# Refining a nanobody against ribosomal RNA methyltransferase H

The target is ribosomal RNA large subunit methyltransferase H from Thermosipho melanesiensis.

Target sequence: MKIEVIVPGKISKHLKSAFDFYLDKLKRFCDLKISFVRLGGDINKTSKSVILNNEEKEILNKLKGRSFVLLDLYGKQIDSLEFSSLLKNKLLEGNLCFVIGGPLGISENLRRMSEKRISLSKLTFTHEMALILLLEQLFRGFKIINNEKYHY

Starting nanobody, numbered sequentially along its chain: QVQLQESGGGLVQTGGSLRLSCKASGRTRGILIEAWSRQAPGKQREFVASIRVSTGKTYYSGSVKGRFTVSRDNAKETVYLQMNDLKPEDSAVYYCAALALRLIRSGKPLAVYWGRGTQVTVSS

Predicted structure:
């Protein structure tokens, strides 16, 4: 089973071990691909709208017309059981791609193009932390689908 | 590993009913969830309904909730989709799917298997 996550930037050194931990945990469940795309510019030199537009272009190039689920602060807030149900349904559709916005968020065009927008929390997280939370929820979702004891 | 064979598709008038069947064969002991998905021409495949084999718990997409019922005969290893109050927008190829554990040394422990599909056409 193939799952792709598209996200601008890179994973910072201080988060690398947590990122690698969940990648390793997920290997037994799926073929997970994390596609890092180029940041849209220097926030000190380039306007937010230009940065978001540049990141949109990079994300669309990776998507190649596929539908996707957007992690969005203003998306539908869901719990872990709802996330596992979404994961199950997407696997049964045969297509699963997530998009996470960069440090300044996501373009309005990508927001409109998304098949579904979800929020993992009312709290605001950096895009790198959102990636790690997504990976933890993916692992938890697979454990729930398999009826394995992990979620309480 | 798991083979799925759908049957029961056909042509029906708006407001009518159909019952689809899907028989599972092969390595069926690992099946966790059986489901129906559908694909209309020019559209992406969409989830319709599922049933968890161990508990019988069912799930439905919003577009079919209240009109469609998924059920399973465990002894026959057959899942059914009862479709009532059919509408033209329900016209699609309906696929049976199984989310199952694979018994392999080096592969992934979970896989999705698909049937070949059965056509449902709802006339106005």
């Amino acid at each position: 089973m193939k799952i792709e996550v598209i996200v601008p930037g890179k994973i910072s050194k201080h988060l690398k071990s947590a990122f690698d931990f969940y990648l390793d945990k997920l290997k037994r469940f799926c073929d997970l691909k994390i596609s890092f795309v180029r940041l849209g510019g220097d926030i000190n030199k380039t306007s937010k709208s230009v940065i978001l537009n540049n990141e949109e272009k990079e994300i669309l190039n990776k998507l190649k017309g596929r539908s996707f689920v957007l992690l969005d602060l203003y998306g539908k807030q869901i719990d872990s059981l709802e996330f596992s149900s979404l994961l199950k349904n997407k696997l049964l559709e045969g297509n699963l791609c997530f998009v996470i916005g960069g440090p300044l968020g996501i373009s309005e065009n990508l927001r409109r193009m998304s098949e579904k927008r979800i929020s993992l929390s009312k709290l605001t997280f950096t895009h790198e932390m959102a990636l790690i939370l997504l990976l933890e929820q993916l692992f938890r979702g697979f454990k729930i689908i398999n009826n394995e004891k992990y979620h309480y | 590993q798991v083979q799925l064979q759908e049957s029961g598709g056909g042509l029906v008038q708006t407001g009518g009913s159909l019952r689809l069947s899907c028989k599972a064969s092969g390595r069926t002991r690992g099946i966790l969830i059986e489901a129906w998905s559908r694909q209309a021409p020019g559209k992406q495949r969409e989830f319709v309904a599922s049933i968890r084999v161990s508990t019988g718990k069912t799930y439905y997409s919003g577009s079919v909730k209240g009109r469609f019922t998924v059920s399973r005969d465990n002894a026959k290893e057959t899942v059914y989709l009862q479709m009532n109050d059919l509408k033209p927008e329900d016209s699609a190829v309906y696929y049976c799917a199984a989310l199952a554990l694979r018994l392999i040394r080096s592969g992934k422990p979970l896989a999705v298997y698909w049937g070949r599909g059965t056509q449902v056409t709802v006339s106005s």

Every structure and outcome here comes from a model's prediction, and none from an experiment.

## 1. V112I

In the binder's CDR3 loop, Val112 rests against the target's Met1 and Leu91. Is V112I a gain-of-affinity swap?

No, it greatly reduces predicted affinity, so the starting design remains the baseline. The candidate cannot be placed reliably on the target, which leaves no contacts to explain the loss.

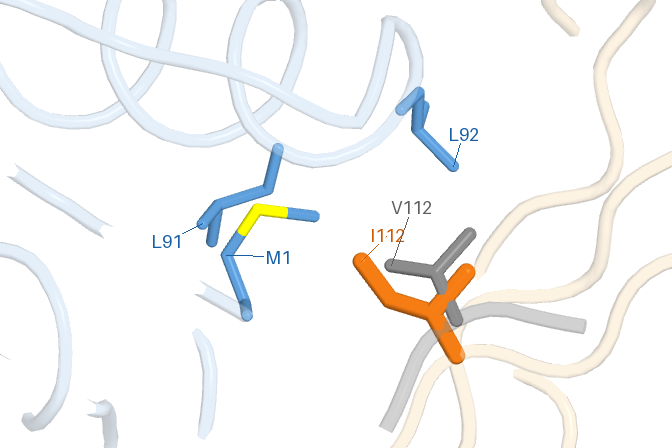
V112I beside target Met1, Leu91 and Leu92, with the old side chain gray, the new one orange and target residues blue. Throughout, dashed lines are the polar contacts of just the one model drawn; a bond that most other predictions lack is treated as absent in the text.

## 2. L110F

Leu110, also in CDR3, lies against the target's Phe142. Does L110F enhance binding?

No, it reduces predicted binding. The ring keeps target Phe142 and reaches Met1, Phe29, Ile145 and Asn146, while binder Arg52 gains a salt bridge to target Glu148. These added contacts do not explain the decline, though the rigid ring may fit less comfortably than leucine.

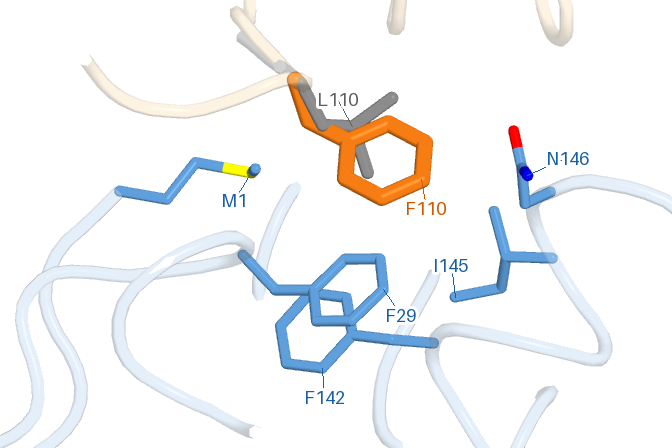
L110F among target Met1, Phe29, Phe142, Ile145 and Asn146.

## 3. P109K

Pro109 in CDR3 sits against the target's Arg28 and Phe29. Judge P109K: does binding drop?

No, predicted binding climbs, and this candidate becomes the baseline. Lysine stays against target Arg28, gives up Phe29 and forms a salt bridge with Asp31. That charge pairing probably helps, and removing proline may also let the loop settle more freely.

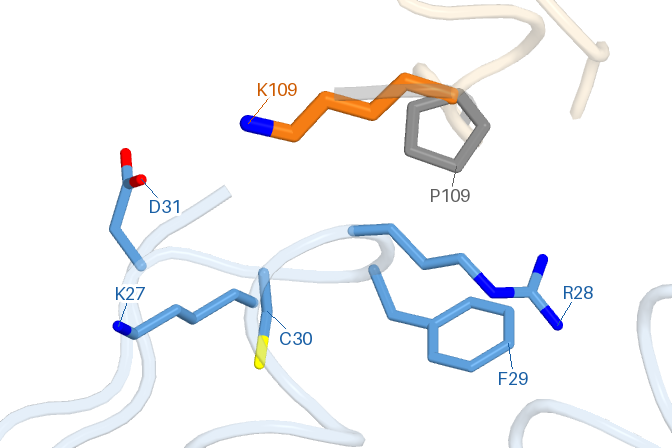
P109K alongside the target stretch from Lys27 to Asp31.

## 4. I33V

Ile33 in CDR1 leans on the target's Lys88. Does I33V bring a gain in affinity?

No, computed affinity falls. Valine still touches target Lys88, so no lost partner accounts for the result. Being one carbon smaller, it may cover the lysine's nonpolar stem less well.

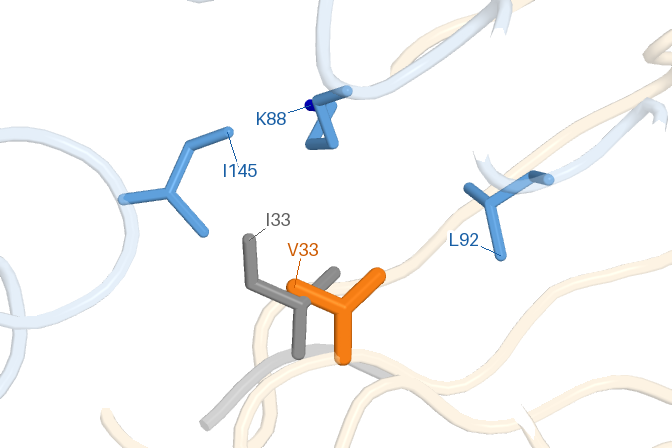
I33V near target Lys88, Leu92 and Ile145.

## 5. V112I with Lys109 present

The baseline now carries P109K, and its Val112 still meets the target's Met1 and Leu91. Does V112I enhance binding in this setting?

No, modelled binding weakens. Isoleucine keeps target Met1 but trades Leu91 for Leu92. The swap loses on both backgrounds, which suggests that this spot has little room for an extra carbon.

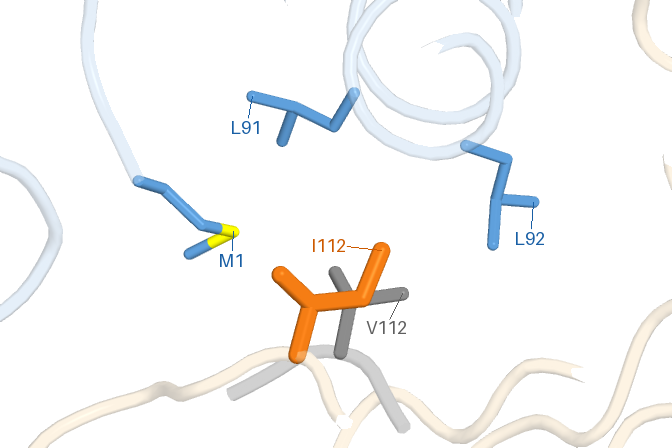
V112I with target Met1, Leu91 and Leu92.

## 6. L32N

Leu32 in CDR1 contacts the target's Asn146. Consider L32N: does binding drop?

Yes, it is predicted to drop sharply. Asparagine hydrogen-bonds to the backbone of target Lys149 instead, and binder Leu101 comes up against target Asn146. A polar side chain must shed water to bind, so the new bond may not repay the loss of leucine's packing.

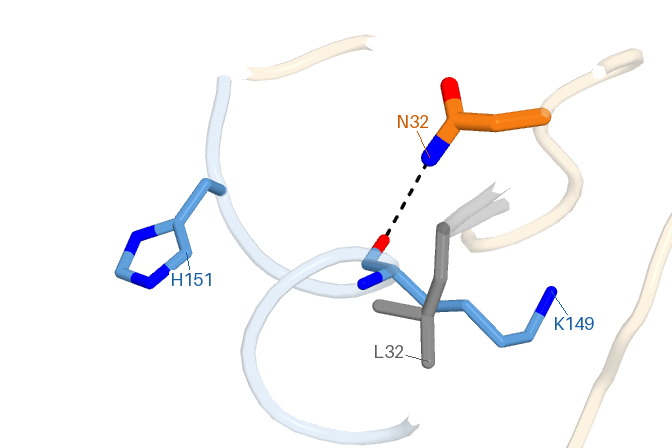
L32N near target Lys149 and His151, with the old binder laid onto the new pose.

## 7. L101R

In the baseline, Leu101 of CDR3 only grazes the target's Asn146. Is L101R a gain-of-affinity swap?

Yes, predicted affinity improves, and L101R joins P109K in the baseline. Arginine lies along target Asn146 and hydrogen-bonds to both its backbone and its side chain. A long hydrogen-bond donor seems to suit this polar spot better than leucine. Nearby, binder Leu99 shifts from target Leu92 to Ile145, and binder Leu110 picks up target Phe29.

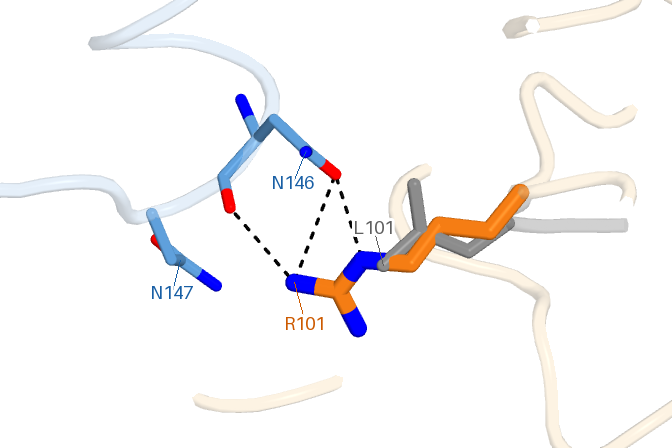
L101R beside target Asn146 and Asn147.

## 8. A97H

Ala97, at the base of CDR3, makes faint contact with the target's Leu92. Does A97H enhance binding?

No, it severely reduces predicted binding. No trustworthy bound arrangement emerges, so the new contacts are unknown. One possibility is that histidine's ring crowds the space target Leu92 needs.

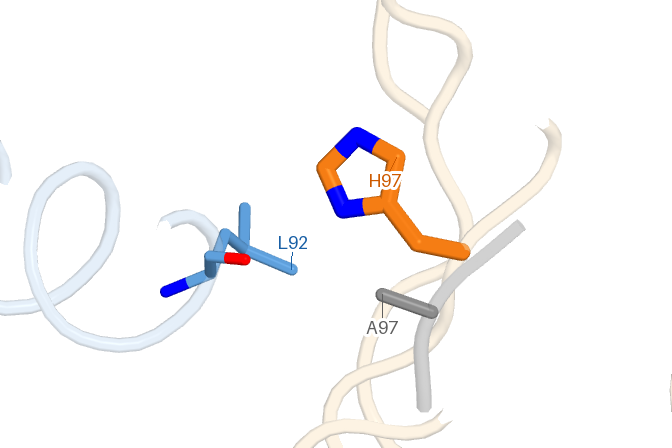
A97H next to target Leu92.

## 9. L110S

The binder's Leu110 now nestles among the target's Met1, Phe29, Phe142 and Asn146. Judge L110S: does binding drop?

Yes, computed binding drops steeply. Serine retains only target Phe29 from that group and adds a backbone-to-backbone hydrogen bond with target Arg28. Binder Arg101 also loses packing and a hydrogen bond with target Asn146. Since phenylalanine fares poorly too, this largely nonpolar patch appears to prefer a medium-sized hydrophobic side chain.

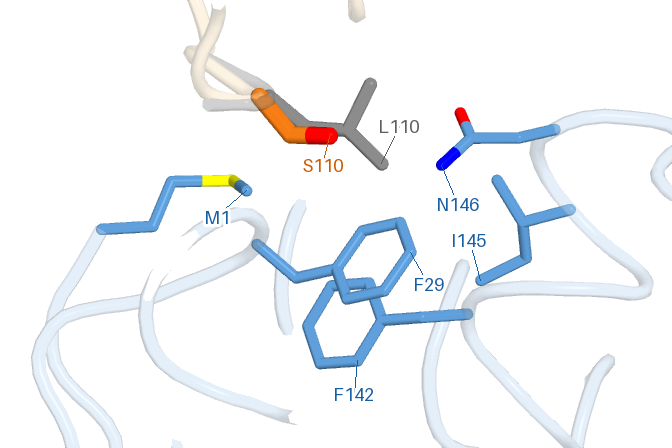
L110S among target Met1, Phe29, Phe142, Ile145 and Asn146.

## 10. L99I

Leu99 in CDR3 touches the target's Leu91 and Ile145. Does L99I raise affinity?

Yes, modelled affinity improves, and the swap enters the baseline. Isoleucine sits against target Leu91 and Leu92. Farther along, binder Gly107 and Lys108 gain hydrogen bonds to target Arg28 and the Cys30 backbone, respectively. Branching closer to the backbone may reposition the loop favorably, even though binder Val112 loses target Leu91 and binder Lys109 approaches the like charge of target Lys143.

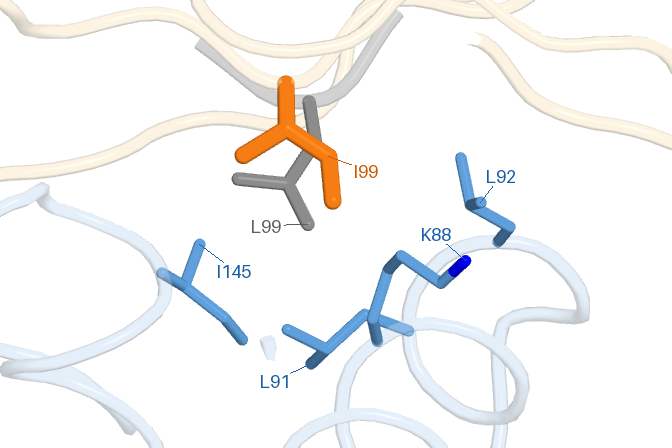
L99I with target Lys88, Leu91, Leu92 and Ile145.

## 11. R52Q

Arg52 in CDR2 hydrogen-bonds to the backbone of the target's Ile144 and Ile145. Does R52Q enhance binding?

No, binding is expected to weaken. Glutamine finds no lasting partner, and binder Ser50 loses its hydrogen bond to target Lys88. The shorter, neutral side chain probably cannot reach the backbone carbonyls near the end of this target helix.

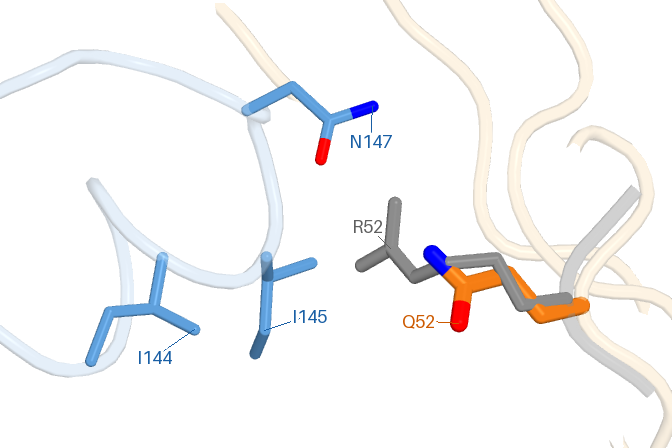
R52Q near target Ile144, Ile145 and Asn147.

## 12. A111V

Ala111 in CDR3 just brushes the target's Met1. Weigh up A111V: does binding drop?

Yes, predicted binding drops a long way. Valine has no steady hold on the target, and binder Arg101, Gly107 and Lys108 lose hydrogen bonds to target Asn146, Arg28 and Lys27, respectively. Other contacts appear, including binder Leu110 against target Ile145, but the branched side chain likely disturbs the loop's shape.

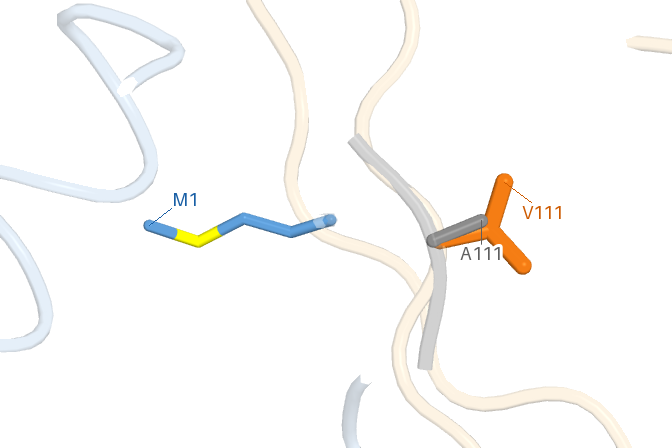
A111V beside target Met1.

## 13. S106E

Ser106 in CDR3 lies at the very edge of contact with the target's Arg28. Is S106E a gain-of-affinity swap?

No, predicted affinity is about the same, and the baseline keeps serine. Glutamate also only skims target Arg28 and forms no salt bridge. It may face mostly into water, where its opposite charge earns little.

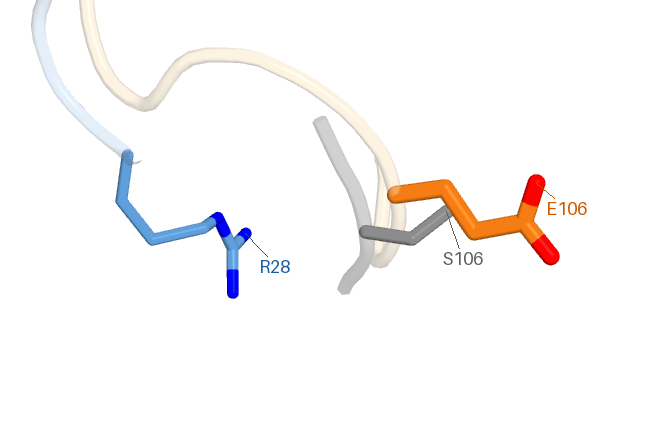
S106E near target Arg28.

## 14. R52K

The binder's Arg52 still bonds to the backbone of the target's Ile144 and Ile145. Does R52K, which retains the positive charge, enhance binding?

No, it greatly reduces modelled binding. Lysine keeps the bond to target Ile144 but exchanges Ile145 for Asn147. Binder Gly107 loses its bond to target Arg28, and binder Lys109 now lies near that arginine's positive charge instead of target Lys143. Both swaps here suggest that arginine's reach and broad hydrogen-bonding tip matter. The shifts in CDR3 might explain why lysine loses even more than glutamine.

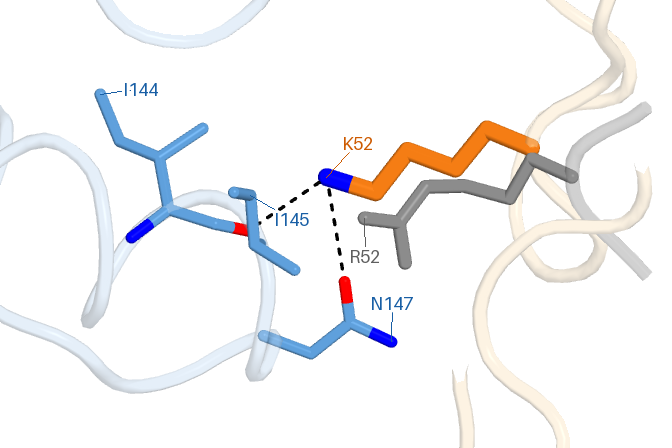
R52K with target Ile144, Ile145 and Asn147.

## 15. G107L

Gly107 in CDR3 hydrogen-bonds through its backbone to the target's Arg28. Judge G107L: does binding drop?

Yes, it is predicted to drop heavily. Leucine makes no stable target contact, and binder Lys108 loses its packing against target Arg28 and its bonds to the backbone of target Lys27 and Cys30. Glycine probably permits a turn that leucine cannot easily adopt.

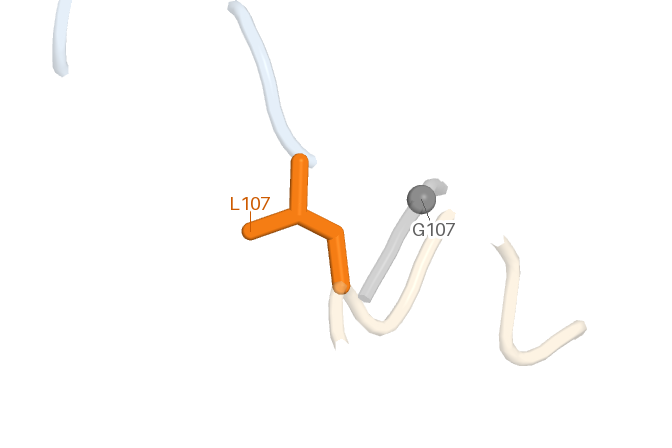
G107L, with no target residue close enough to be drawn.

## What this target wants from a binder

The best design overall carries L99I/L101R/P109K. It is predicted to bind far better than the starting nanobody, and its interface is modelled with confidence.

Final sequence: QVQLQESGGGLVQTGGSLRLSCKASGRTRGILIEAWSRQAPGKQREFVASIRVSTGKTYYSGSVKGRFTVSRDNAKETVYLQMNDLKPEDSAVYYCAAIARRLIRSGKKLAVYWGRGTQVTVSS

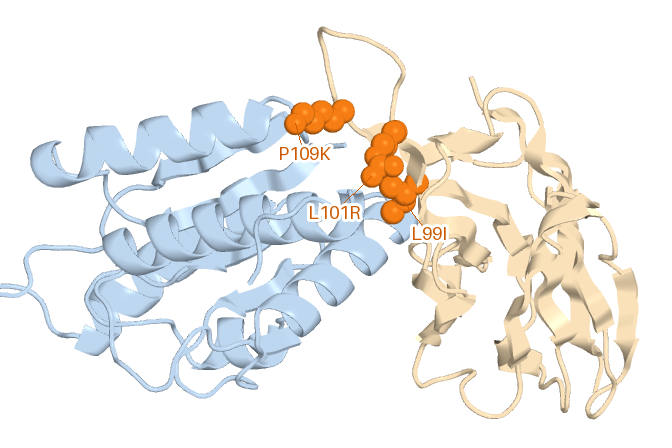
The whole final complex, with the target pale blue, the binder pale orange and the L99I/L101R/P109K side chains as orange spheres.

The predictions favor a closely fitted nonpolar surface around target Leu91 and Leu92, supplied by binder Ala35, Phe47, Ile99 and Trp114. Binder Ser37, Gln44 and Ser50 add hydrogen bonds to target Leu92, Ser67 and Lys88, respectively. Of these positions only 99 is varied, so the others' roles rest on the modelled structure alone. Elsewhere on the binder, hydrophobic size appears to matter: isoleucine is preferred at 33, leucine at 110 and valine at 112.

At the target's Ile144 to Asn146 helix end, the predictions favor long hydrogen-bond donors, namely binder Arg52 and Arg101. Along target Lys27 to Asp31, they favor a loop that keeps Gly107 and offers backbone hydrogen bonds. Its lysines find acidic partners: in the final model, binder Lys108 pairs with target Asp31, and binder Lys109 with target Glu148.

The predictions argue against added bulk at binder Ala97, Gly107 and Ala111, small polar replacements for Leu32 and Leu110, and shorter substitutes for Arg52. A residue that scarcely touches the target may still be important, and extra contacts do not guarantee better predicted binding.